# Minibinder mutations against a Campylobacterales metallophosphoesterase

The target was a metallophosphoesterase from Campylobacterales, possibly a single domain of the protein.

Target sequence: MKILHTTDLHFNKKWFEWIAEQENNFDIFCISGDFLEDSKDETLIVQIEWITSWIKKFNKPLFVCSGNHDIEEFDNEDWLSKIDTLNYYADNFIKVIGNIKFGCYPYIGADGYFEYDECDVLITHVPPAYTKTSTNTDNDDWGDTELYNALKNNIISPKGLFFVVKCIDQLKL

Starting binder sequence: MVRVSADETIINILDTDDGTVVFVVLRPDGEEVEREREDLGDSEVRAFVIEREGNDVVVRAARFR

This is the structural model for those sequences.
């Protein structure tokens, strides 16, 4: 099983189109948040309509989770989960494909990690707290403390598994 | 490229401000360790390829223009 993961697309159509061109090279696709970009000429509604159409044309399993720009910029409305199409799994979904259990952890509104305890792959937008990877250059920790505790207390135990977490510092263009 | 054994977990893939990618692994003893850093340079797209090889998991950073 071969997985392509990306994140922080920020409505860059070139990157969406590139991912679609990879459909025959990979078995499963994951996108861990930040689909929208408030600073583009297209309105957020136009962006959502375009992305929805792009998702509906996708023919391989696609797992997504929301990021801060998907929720905060669109008035905290969960537009990703409203997309109804085959082979598409968004926030709060847990799905098994090829004996691999995938979980899509929402940016906000989850009741913690207990329901994800058997996931082999957990897609989140925010990394675990208390690591070098969650702290910025000013020593501010942007990580998820509950995710850190879930890992340390074995609430989730993705041993020998794919575990995909978005990097807070990934705003490179 | 980072290789993760069956008793380890990739817990974080971090892209830093300088265009490097850091792979962080949770060891069986509970320690979080930086396993590898890769310089992606000026890549416009950052993607990660995740694949099982035998009993191991291999993660590669890929960059595209």
């Amino acid at each position: 099983m071969k997985i392509l993961h990306t994140t922080d697309l920020h409505f860059n159509k070139k990157w969406f189109e590139w991912i679609a061109e990879q459909e025959n090279n990979f078995d499963i696709f994951c996108i861990s948040g930040d689909f929208l970009e408030d600073s583009k000429d297209e309105t957020l509604i136009v962006q959502i309509e375009w992305i929805t159409s792009w998702i509906k044309k996708f023919n391989k399993p696609l797992f997504v989770c929301s990021g801060n720009h998907d929720i905060e910029e669109f008035d905290n409305e969960d537009w990703l989960s409203k997309i109804d199409t085959l082979n598409y799994y968004a926030d709060n979904f847990i799905k098994v494909i090829g004996n691999i259990k995938f979980g899509c952890y929402p940016y906000i509104g989850a009741d913690g990690y207990f329901e994800y305890d058997e996931c082999d792959v957990l897609i989140t937008h925010v990394p675990p707290a208390y690591t070098k990877t969650s702290t910025n250059t000013d020593n501010d920790d942007w990580g998820d403390t509950e995710l850190y505790n879930a890992l340390k207390n074995n609430i989730i135990s993705p041993k020998g598994l794919f575990f995909v977490v978005k990097c807070i510092d990934q705003l490179k263009l | 490229m980072v290789r993760v054994s069956a008793d380890e977990t990739i817990i974080n893939i971090l892209d830093t401000d300088d265009g490097t990618v850091v792979f962080v692994v949770l060891r069986p003893d509970g320690e979080e360790v930086e396993r590898e850093r890769e310089d992606l340079g000026d890549s416009e797209v950052r993607a990660f390829v995740i694949e099982r090889e035998g009993n191991d998991v291999v993660v590669r950073a890929a960059r595209f223009r």

All structures, and all judgments of whether a mutation strengthened, weakened or preserved binding, came from computation rather than measurement.

## Trial 1: valine 57 to isoleucine

Mutating the binder's valine 57 to isoleucine was predicted to match the parent sequence, meaning the best design so far. Val57, in strand 6, had packed against the target's Leu161 and Phe162, whereas the slightly larger isoleucine rested on target Gly160. The exchange of contacts apparently brought no net benefit, and valine stayed.

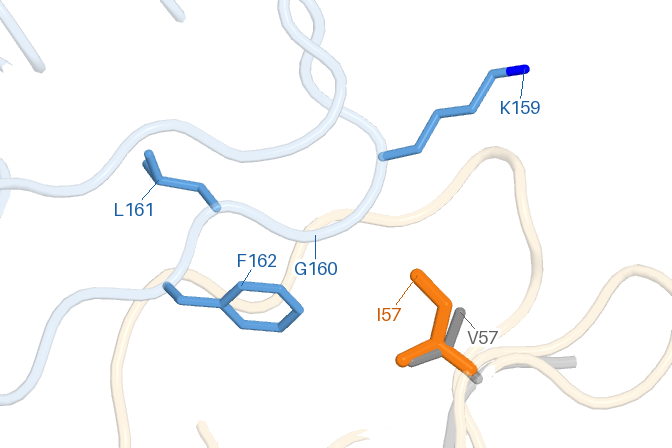
Valine 57 to isoleucine near target Gly160, Leu161 and Phe162, with the old side chain gray, the new one orange and target residues blue. The close-ups each come from a single predicted structure, whose polar contacts are dashed; only those that persist from model to model count as bonds in the text.

## Trial 2: glutamate 32 to lysine

Modeling suggested that glutamate 32 to lysine loosened binding greatly. Glu32, in strand 4, had lain against the target's Thr131. With lysine, the binder could not be placed reliably. Reversing the charge may have disturbed this polar patch, and the mutation was dropped.

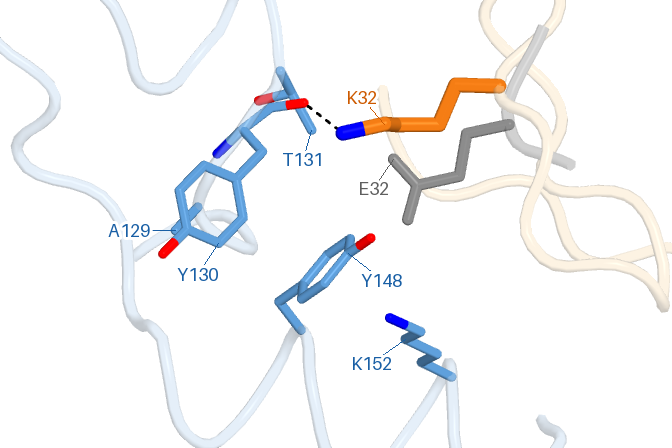
Glutamate 32 to lysine, with target Tyr130, Thr131, Tyr148 and Lys152.

## Trial 3: aspartate 7 to tyrosine

The aspartate 7 to tyrosine variant was predicted to be a weaker binder than the parent sequence. Neither residue at this loop position touched the target consistently, so the contacts did not explain the loss. Aspartate was kept.

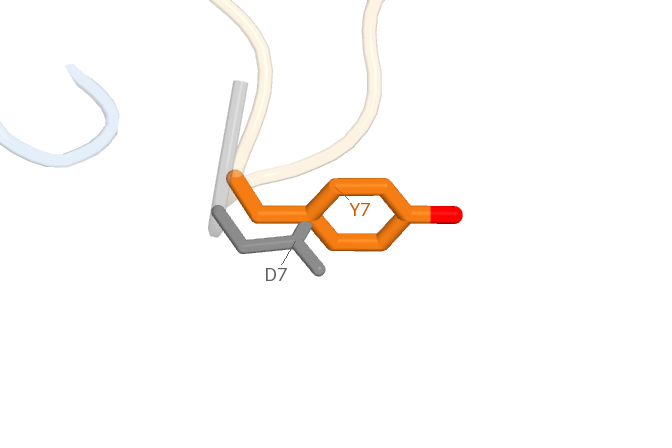
Aspartate 7 to tyrosine, with no target residue close enough to draw.

## Trial 4: asparagine 12 to isoleucine

Changing asparagine 12 to isoleucine increased the binder's predicted affinity. Asn12, in strand 2, had hydrogen-bonded to the target's Thr133, while isoleucine only grazed the target from Phe163 to Lys166. Binder Ile13 took over the packing on Thr133 from Leu14 and Val24. Isoleucine favors strands and may have suited this largely nonpolar stretch better. The variant became the parent sequence.

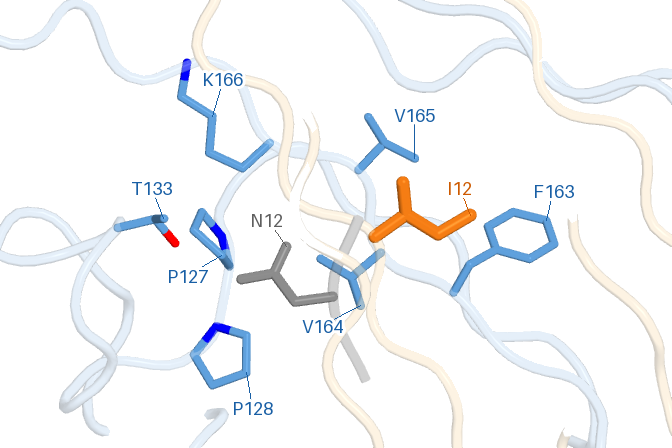
Asparagine 12 to isoleucine, with target Thr133, Phe163, Val164, Val165 and Lys166.

## Trial 5: phenylalanine 64 to methionine

Phenylalanine 64 to methionine performed about as well as the parent sequence in the prediction. Phe64, in the binder's terminal loop, had packed on target Trp18, and the flexible methionine reached both Trp15 and Trp18. Binder Arg46 also gained Trp15, but Val45 left both tryptophans and Glu44 lost its hydrogen bond to Trp15. Gains and losses seemed to cancel, and phenylalanine remained.

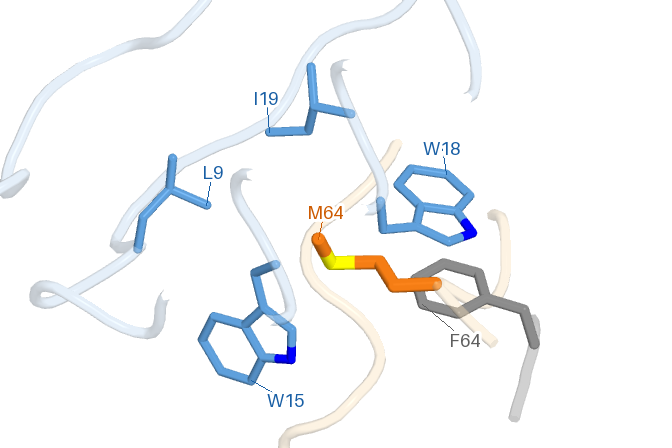
Phenylalanine 64 to methionine near target Trp15 and Trp18, with the old binder laid onto the new pose.

## Trial 6: glutamate 51 to lysine

The model indicated that glutamate 51 to lysine loosened binding sharply. Glu51, in strand 5, had packed against the target's Lys2, and the mutant had no dependable docked structure. A positive charge beside that lysine was plausibly repulsive, so glutamate stayed.

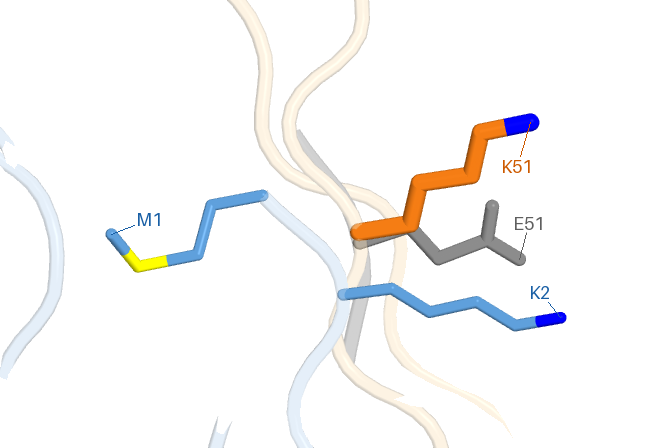
Glutamate 51 to lysine, with target Met1 and Lys2.

## Trial 7: leucine 14 to valine

Against the parent sequence, the leucine 14 to valine variant was expected to bind more weakly. Leu14, in strand 2, had brushed target Thr7 and Val165 through Cys167. The shorter valine brushed only Val164 through Lys166, and binder Glu44 lost its backbone hydrogen bond to target Trp15. Leucine's reach may have helped seat the strand, and it was retained.

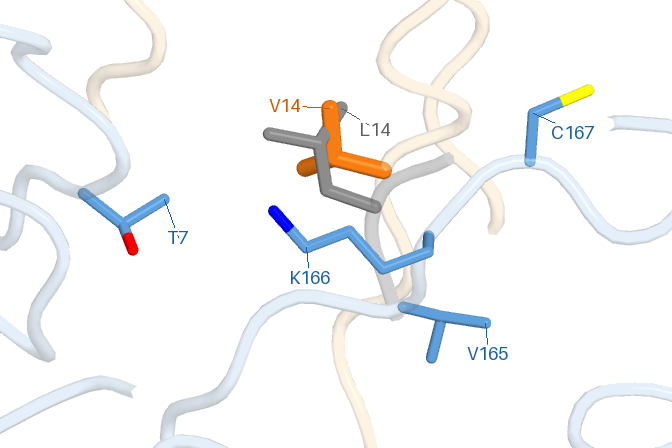
Leucine 14 to valine, with target Thr7, Val165, Lys166 and Cys167.

## Trial 8: valine 57 to isoleucine

In the binder now carrying Ile12, valine 57 to isoleucine greatly decreased predicted affinity and was rejected. The side chain moved from target Leu161 to Gly160, and binder Glu44 lost its hydrogen bond to target Trp15. A similar local shift had been neutral in trial 1, so the cost apparently depended on the rest of the binder.

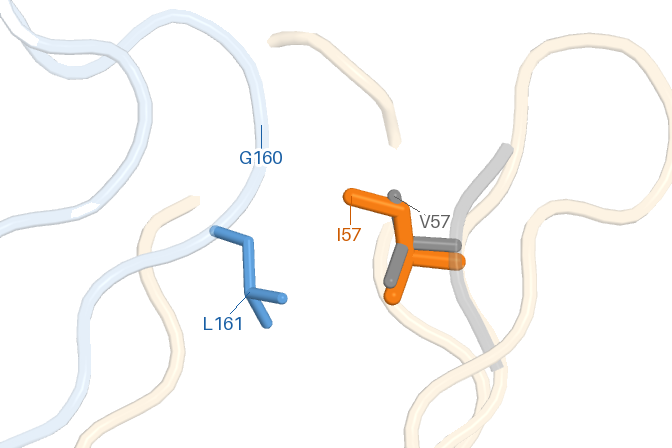
Valine 57 to isoleucine, with target Gly160 and Leu161.

## Trial 9: arginine 46 to methionine

Arginine 46 to methionine was predicted to fall far short of the parent sequence. Arg46, in the loop before strand 5, had only skimmed the target's His5, Thr6 and Thr7, yet the methionine variant could not be docked with confidence. Such light contacts did not account for so large an effect. Arginine stayed.

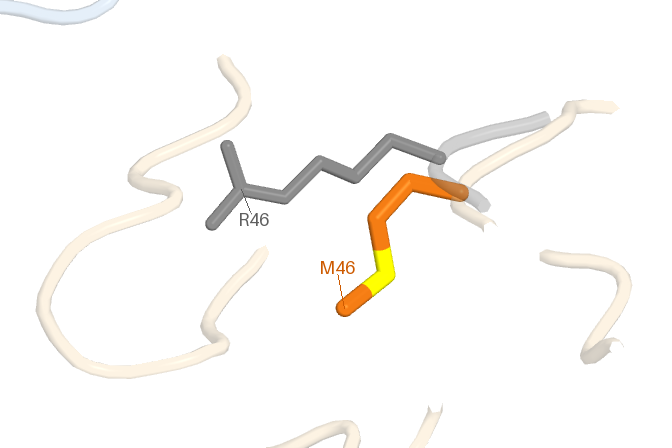
Arginine 46 to methionine, with no target residue near enough to show.

## Trial 10: glutamate 44 to glutamine

The modeled complex suggested that glutamate 44 to glutamine tightened binding. In its loop, Glu44 had formed a salt bridge with target Lys14 and a backbone hydrogen bond to Trp15, while the neutral glutamine just brushed Trp15. Elsewhere, binder Leu14, Asp15 and Arg46 gained packing on target Asp8, Leu171 and Thr7 respectively, although binder Thr9 lost its packing on Pro158. Releasing the salt bridge may have let the binder settle more favorably. This variant became the parent sequence.

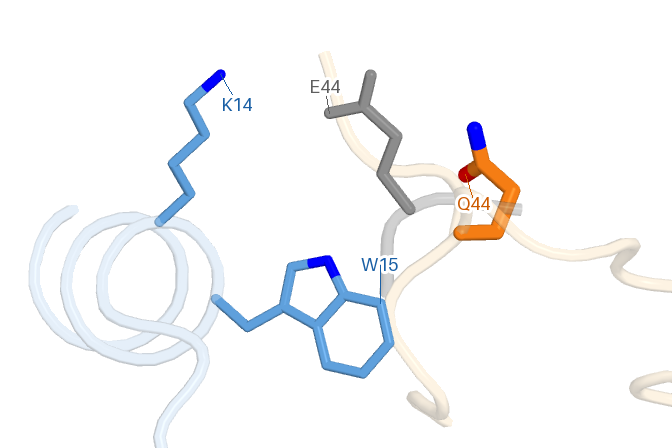
Glutamate 44 to glutamine, with target Lys14 and Trp15.

## Trial 11: valine 45 to tyrosine

The valine 45 to tyrosine variant was modeled as a much weaker binder and was discarded. Val45 had packed from its loop against target Trp15 and Trp18, but tyrosine found no lasting contact. Binder Leu14, Asp15 and Arg46 lost the packing gained in trial 10, and new contacts, such as binder Ile11 on target Pro128, did not compensate. The ring was probably too bulky for valine's place.

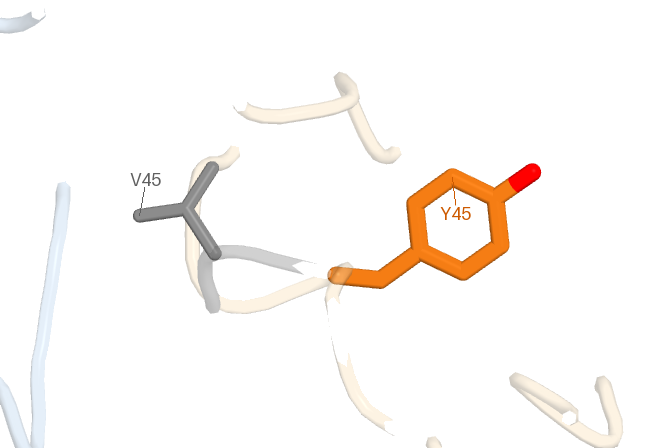
Valine 45 to tyrosine, with the old binder laid onto the new pose and no target residue close enough to draw.

## Trial 12: leucine 14 to phenylalanine

Leucine 14 to phenylalanine lowered the binder's computed affinity substantially. The side chain left target Asp8 for Val164. Binder Ile13, Glu32 and Gln44 gained contacts, but Leu26 and Val57 lost their hydrophobic packing on target Leu151 and Leu161. The rigid ring may have shifted the binder off those leucines, and the parent sequence was kept.

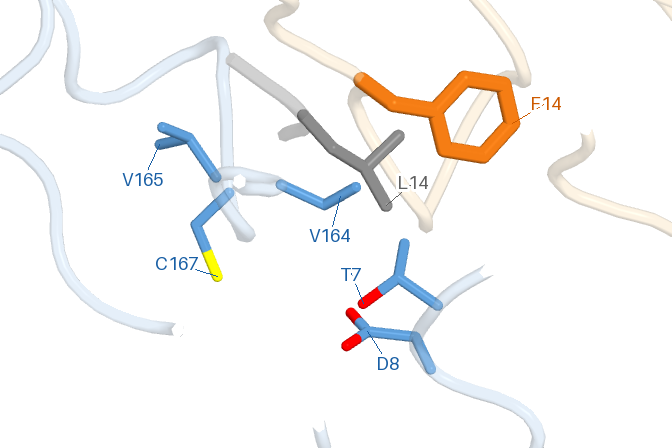
Leucine 14 to phenylalanine, with target Thr7, Asp8, Val164 and Val165.

## Trial 13: glutamate 32 to leucine

Glutamate 32 to leucine was predicted to underperform the parent sequence. Glu32 had packed on target Thr131 and, by this stage, hydrogen-bonded to Thr133. Leucine, unable to make that side-chain bond, lay against target Tyr148. Binder Thr9, Ile11 and Val22 gained packing, while Leu14 and Asp15 lost theirs. Together with the lysine result, this suggested a preference for a hydrogen-bond acceptor, and glutamate remained.

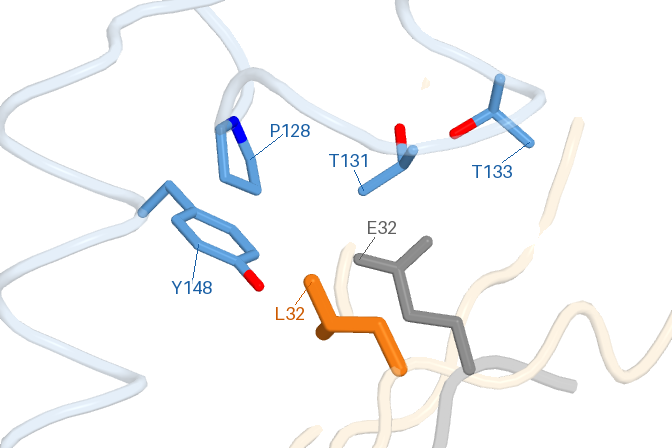
Glutamate 32 to leucine, with target Thr131, Thr133 and Tyr148.

## Trial 14: isoleucine 12 to tyrosine

According to the model, isoleucine 12 to tyrosine loosened binding. Isoleucine had lightly touched target Phe163 through Val165, whereas tyrosine packed on Phe163. Binder Gln44 gained target Trp15, but Leu14, Asp15 and Val45 lost target Asp8, Leu171 and Trp18 respectively. The larger side chain seemed to gain local contact at the expense of the wider fit, so isoleucine stayed.

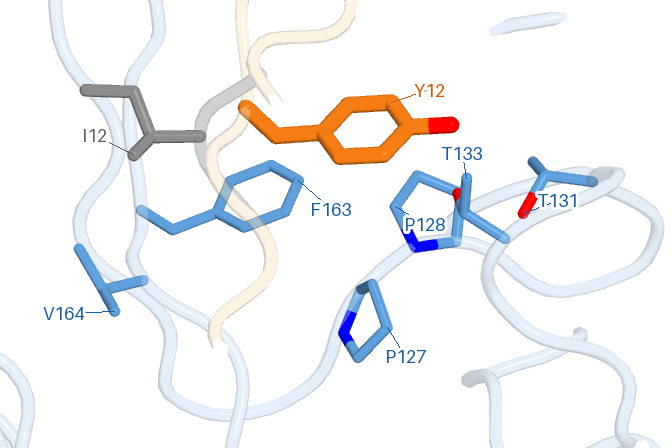
Isoleucine 12 to tyrosine, with target Pro128, Thr133, Phe163 and Val164.

## Trial 15: arginine 46 to lysine

Relative to the parent sequence, the arginine 46 to lysine variant was predicted to bind far more weakly. Lysine kept the backbone hydrogen bond with target Thr7 but not arginine's packing on it, and binder Asp15 lost its packing on target Leu171. Since neither lysine nor methionine had stood in for arginine, its guanidinium group may have mattered beyond charge or length alone. Arginine was retained.

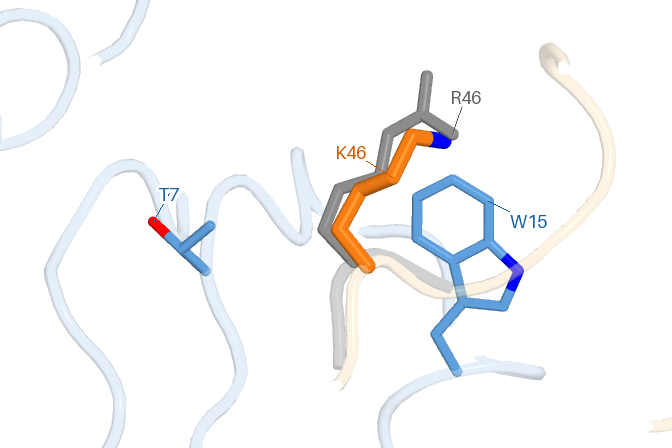
Arginine 46 to lysine, with target Thr7 and Trp15.

## Trial 16: arginine 52 to glutamine

Arginine 52 to glutamine left the binder's predicted affinity essentially unchanged. Both residues, in strand 5, only grazed the target's Met1, suggesting that the charge mattered little here. Binder Thr16 gained a hydrogen bond to the backbone of target Ile168 without evident benefit, and the mutation was not carried forward.

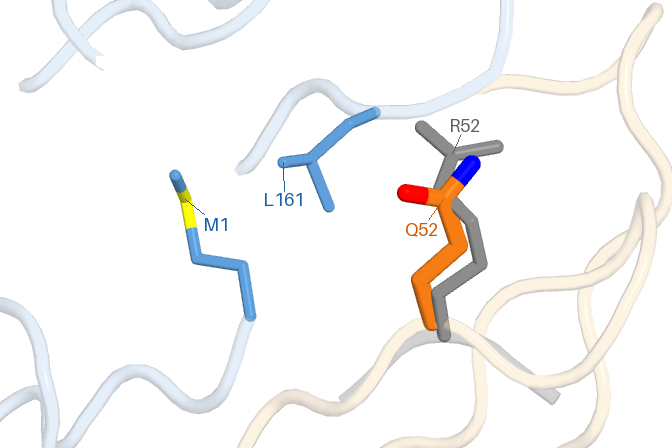
Arginine 52 to glutamine, with target Met1 and Leu161.

## Trial 17: leucine 14 to tryptophan

Leucine 14 to tryptophan fared worse than the parent sequence in the prediction. Tryptophan gave up leucine's packing on target Asp8 and merely skimmed Val165 and Lys166. Binder Asp15, Arg46 and Val57 also lost their packing on target Leu171, Thr7 and Leu161. Leucine, which stayed, appeared to fit better than either smaller or aromatic side chains.

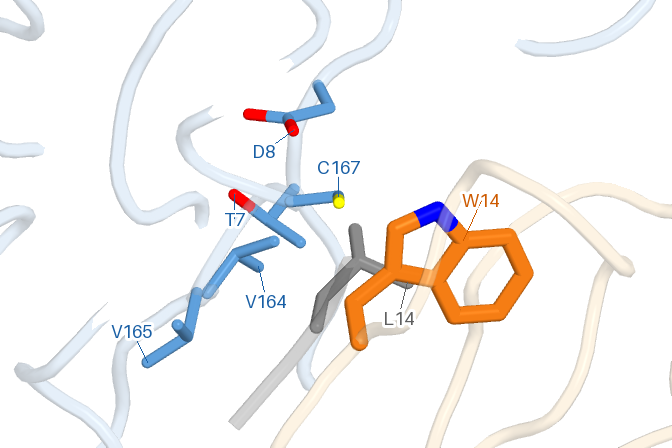
Leucine 14 to tryptophan, with target Thr7, Asp8, Val164 and Val165.

## Trial 18: alanine 62 to lysine

Modeling indicated that alanine 62 to lysine loosened binding severely. Ala62, in the terminal loop, had lightly touched target Leu4 and Trp18, and the mutant's placement was uncertain. A long, charged side chain probably could not be accommodated against this hydrophobic surface. Alanine was kept.

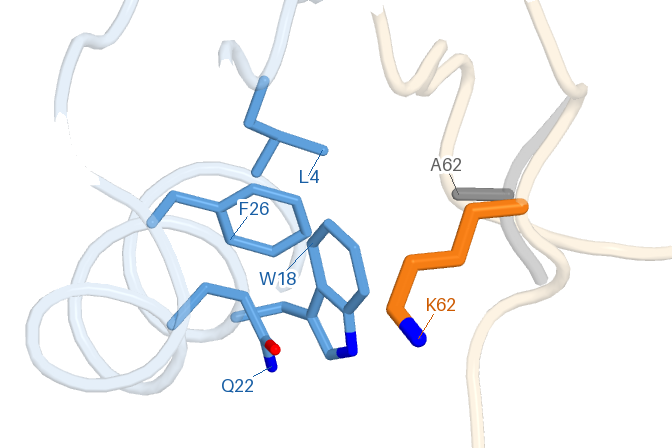
Alanine 62 to lysine, with target Leu4, Trp18, Gln22 and Phe26.

## Trial 19: glutamate 8 to glutamine

The glutamate 8 to glutamine variant was expected to be a weaker binder than the parent sequence and was set aside. Both residues made the same backbone hydrogen bond from their loop to target Gly160. Binder Ile11 gained target Pro128, while Asp15, Leu26 and Glu32 lost packing on target Leu171, Leu151 and Thr131. The local contact did not explain why removing the charge had these effects.

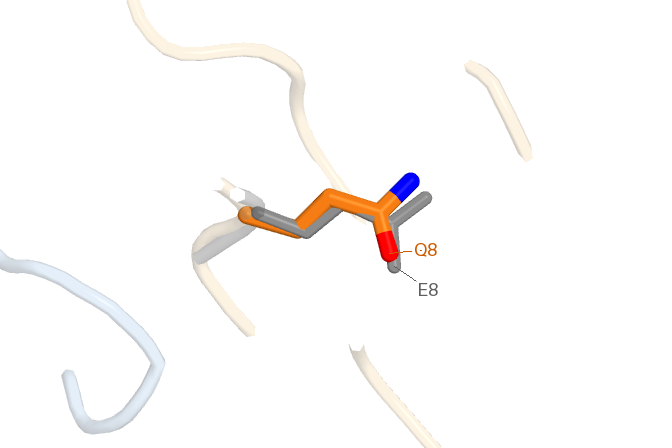
Glutamate 8 to glutamine, with no target residue within drawing range.

## Final design

The best design was the variant from trial 10, carrying asparagine 12 to isoleucine and glutamate 44 to glutamine. Its interface was modeled with confidence, and it was predicted to bind far better than the starting design.

Final binder sequence: MVRVSADETIIIILDTDDGTVVFVVLRPDGEEVEREREDLGDSQVRAFVIEREGNDVVVRAARFR

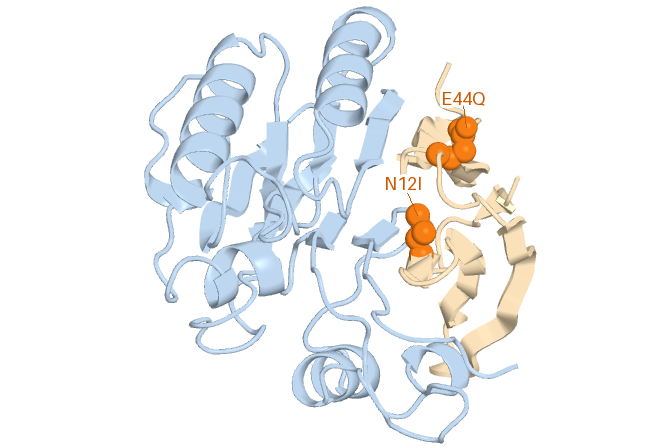
The whole final complex, with the target pale blue, the binder pale orange and the side chains that differ from the start as orange spheres.

## What the target wants from a binder

The predictions favored an interface built on backbone pairing. Binder Arg46, Phe48 and Ile50 hydrogen-bonded to the backbone of target Thr7, His5 and Ile3, while binder Ala6 and Glu8 did the same with target Gly160.

Around that pairing, the models favored modestly sized nonpolar side chains. Binder Val45, Ala47 and Phe64 covered target Trp18, with Val45 also on Trp15 and methionine tolerated at 64. Binder Val49 met target Phe26, Leu26 met Leu151, and Ile10 and Val57 met Leu161. Isoleucine was preferred at binder position 12, leucine at 14, alanine at 62 and, in the improved binder, valine at 57.

Among polar binder residues, the predictions favored glutamate at 32 beside target Thr131 and Thr133, glutamate at 51 beside target Lys2, arginine at 46 and neutral glutamine at 44, even at the cost of a salt bridge. They also favored keeping Asp7 and Glu8, for unclear reasons. They argued against aromatic rings at binder positions 7, 12, 14 and 45, and against lysine at 32, 46, 51 and 62.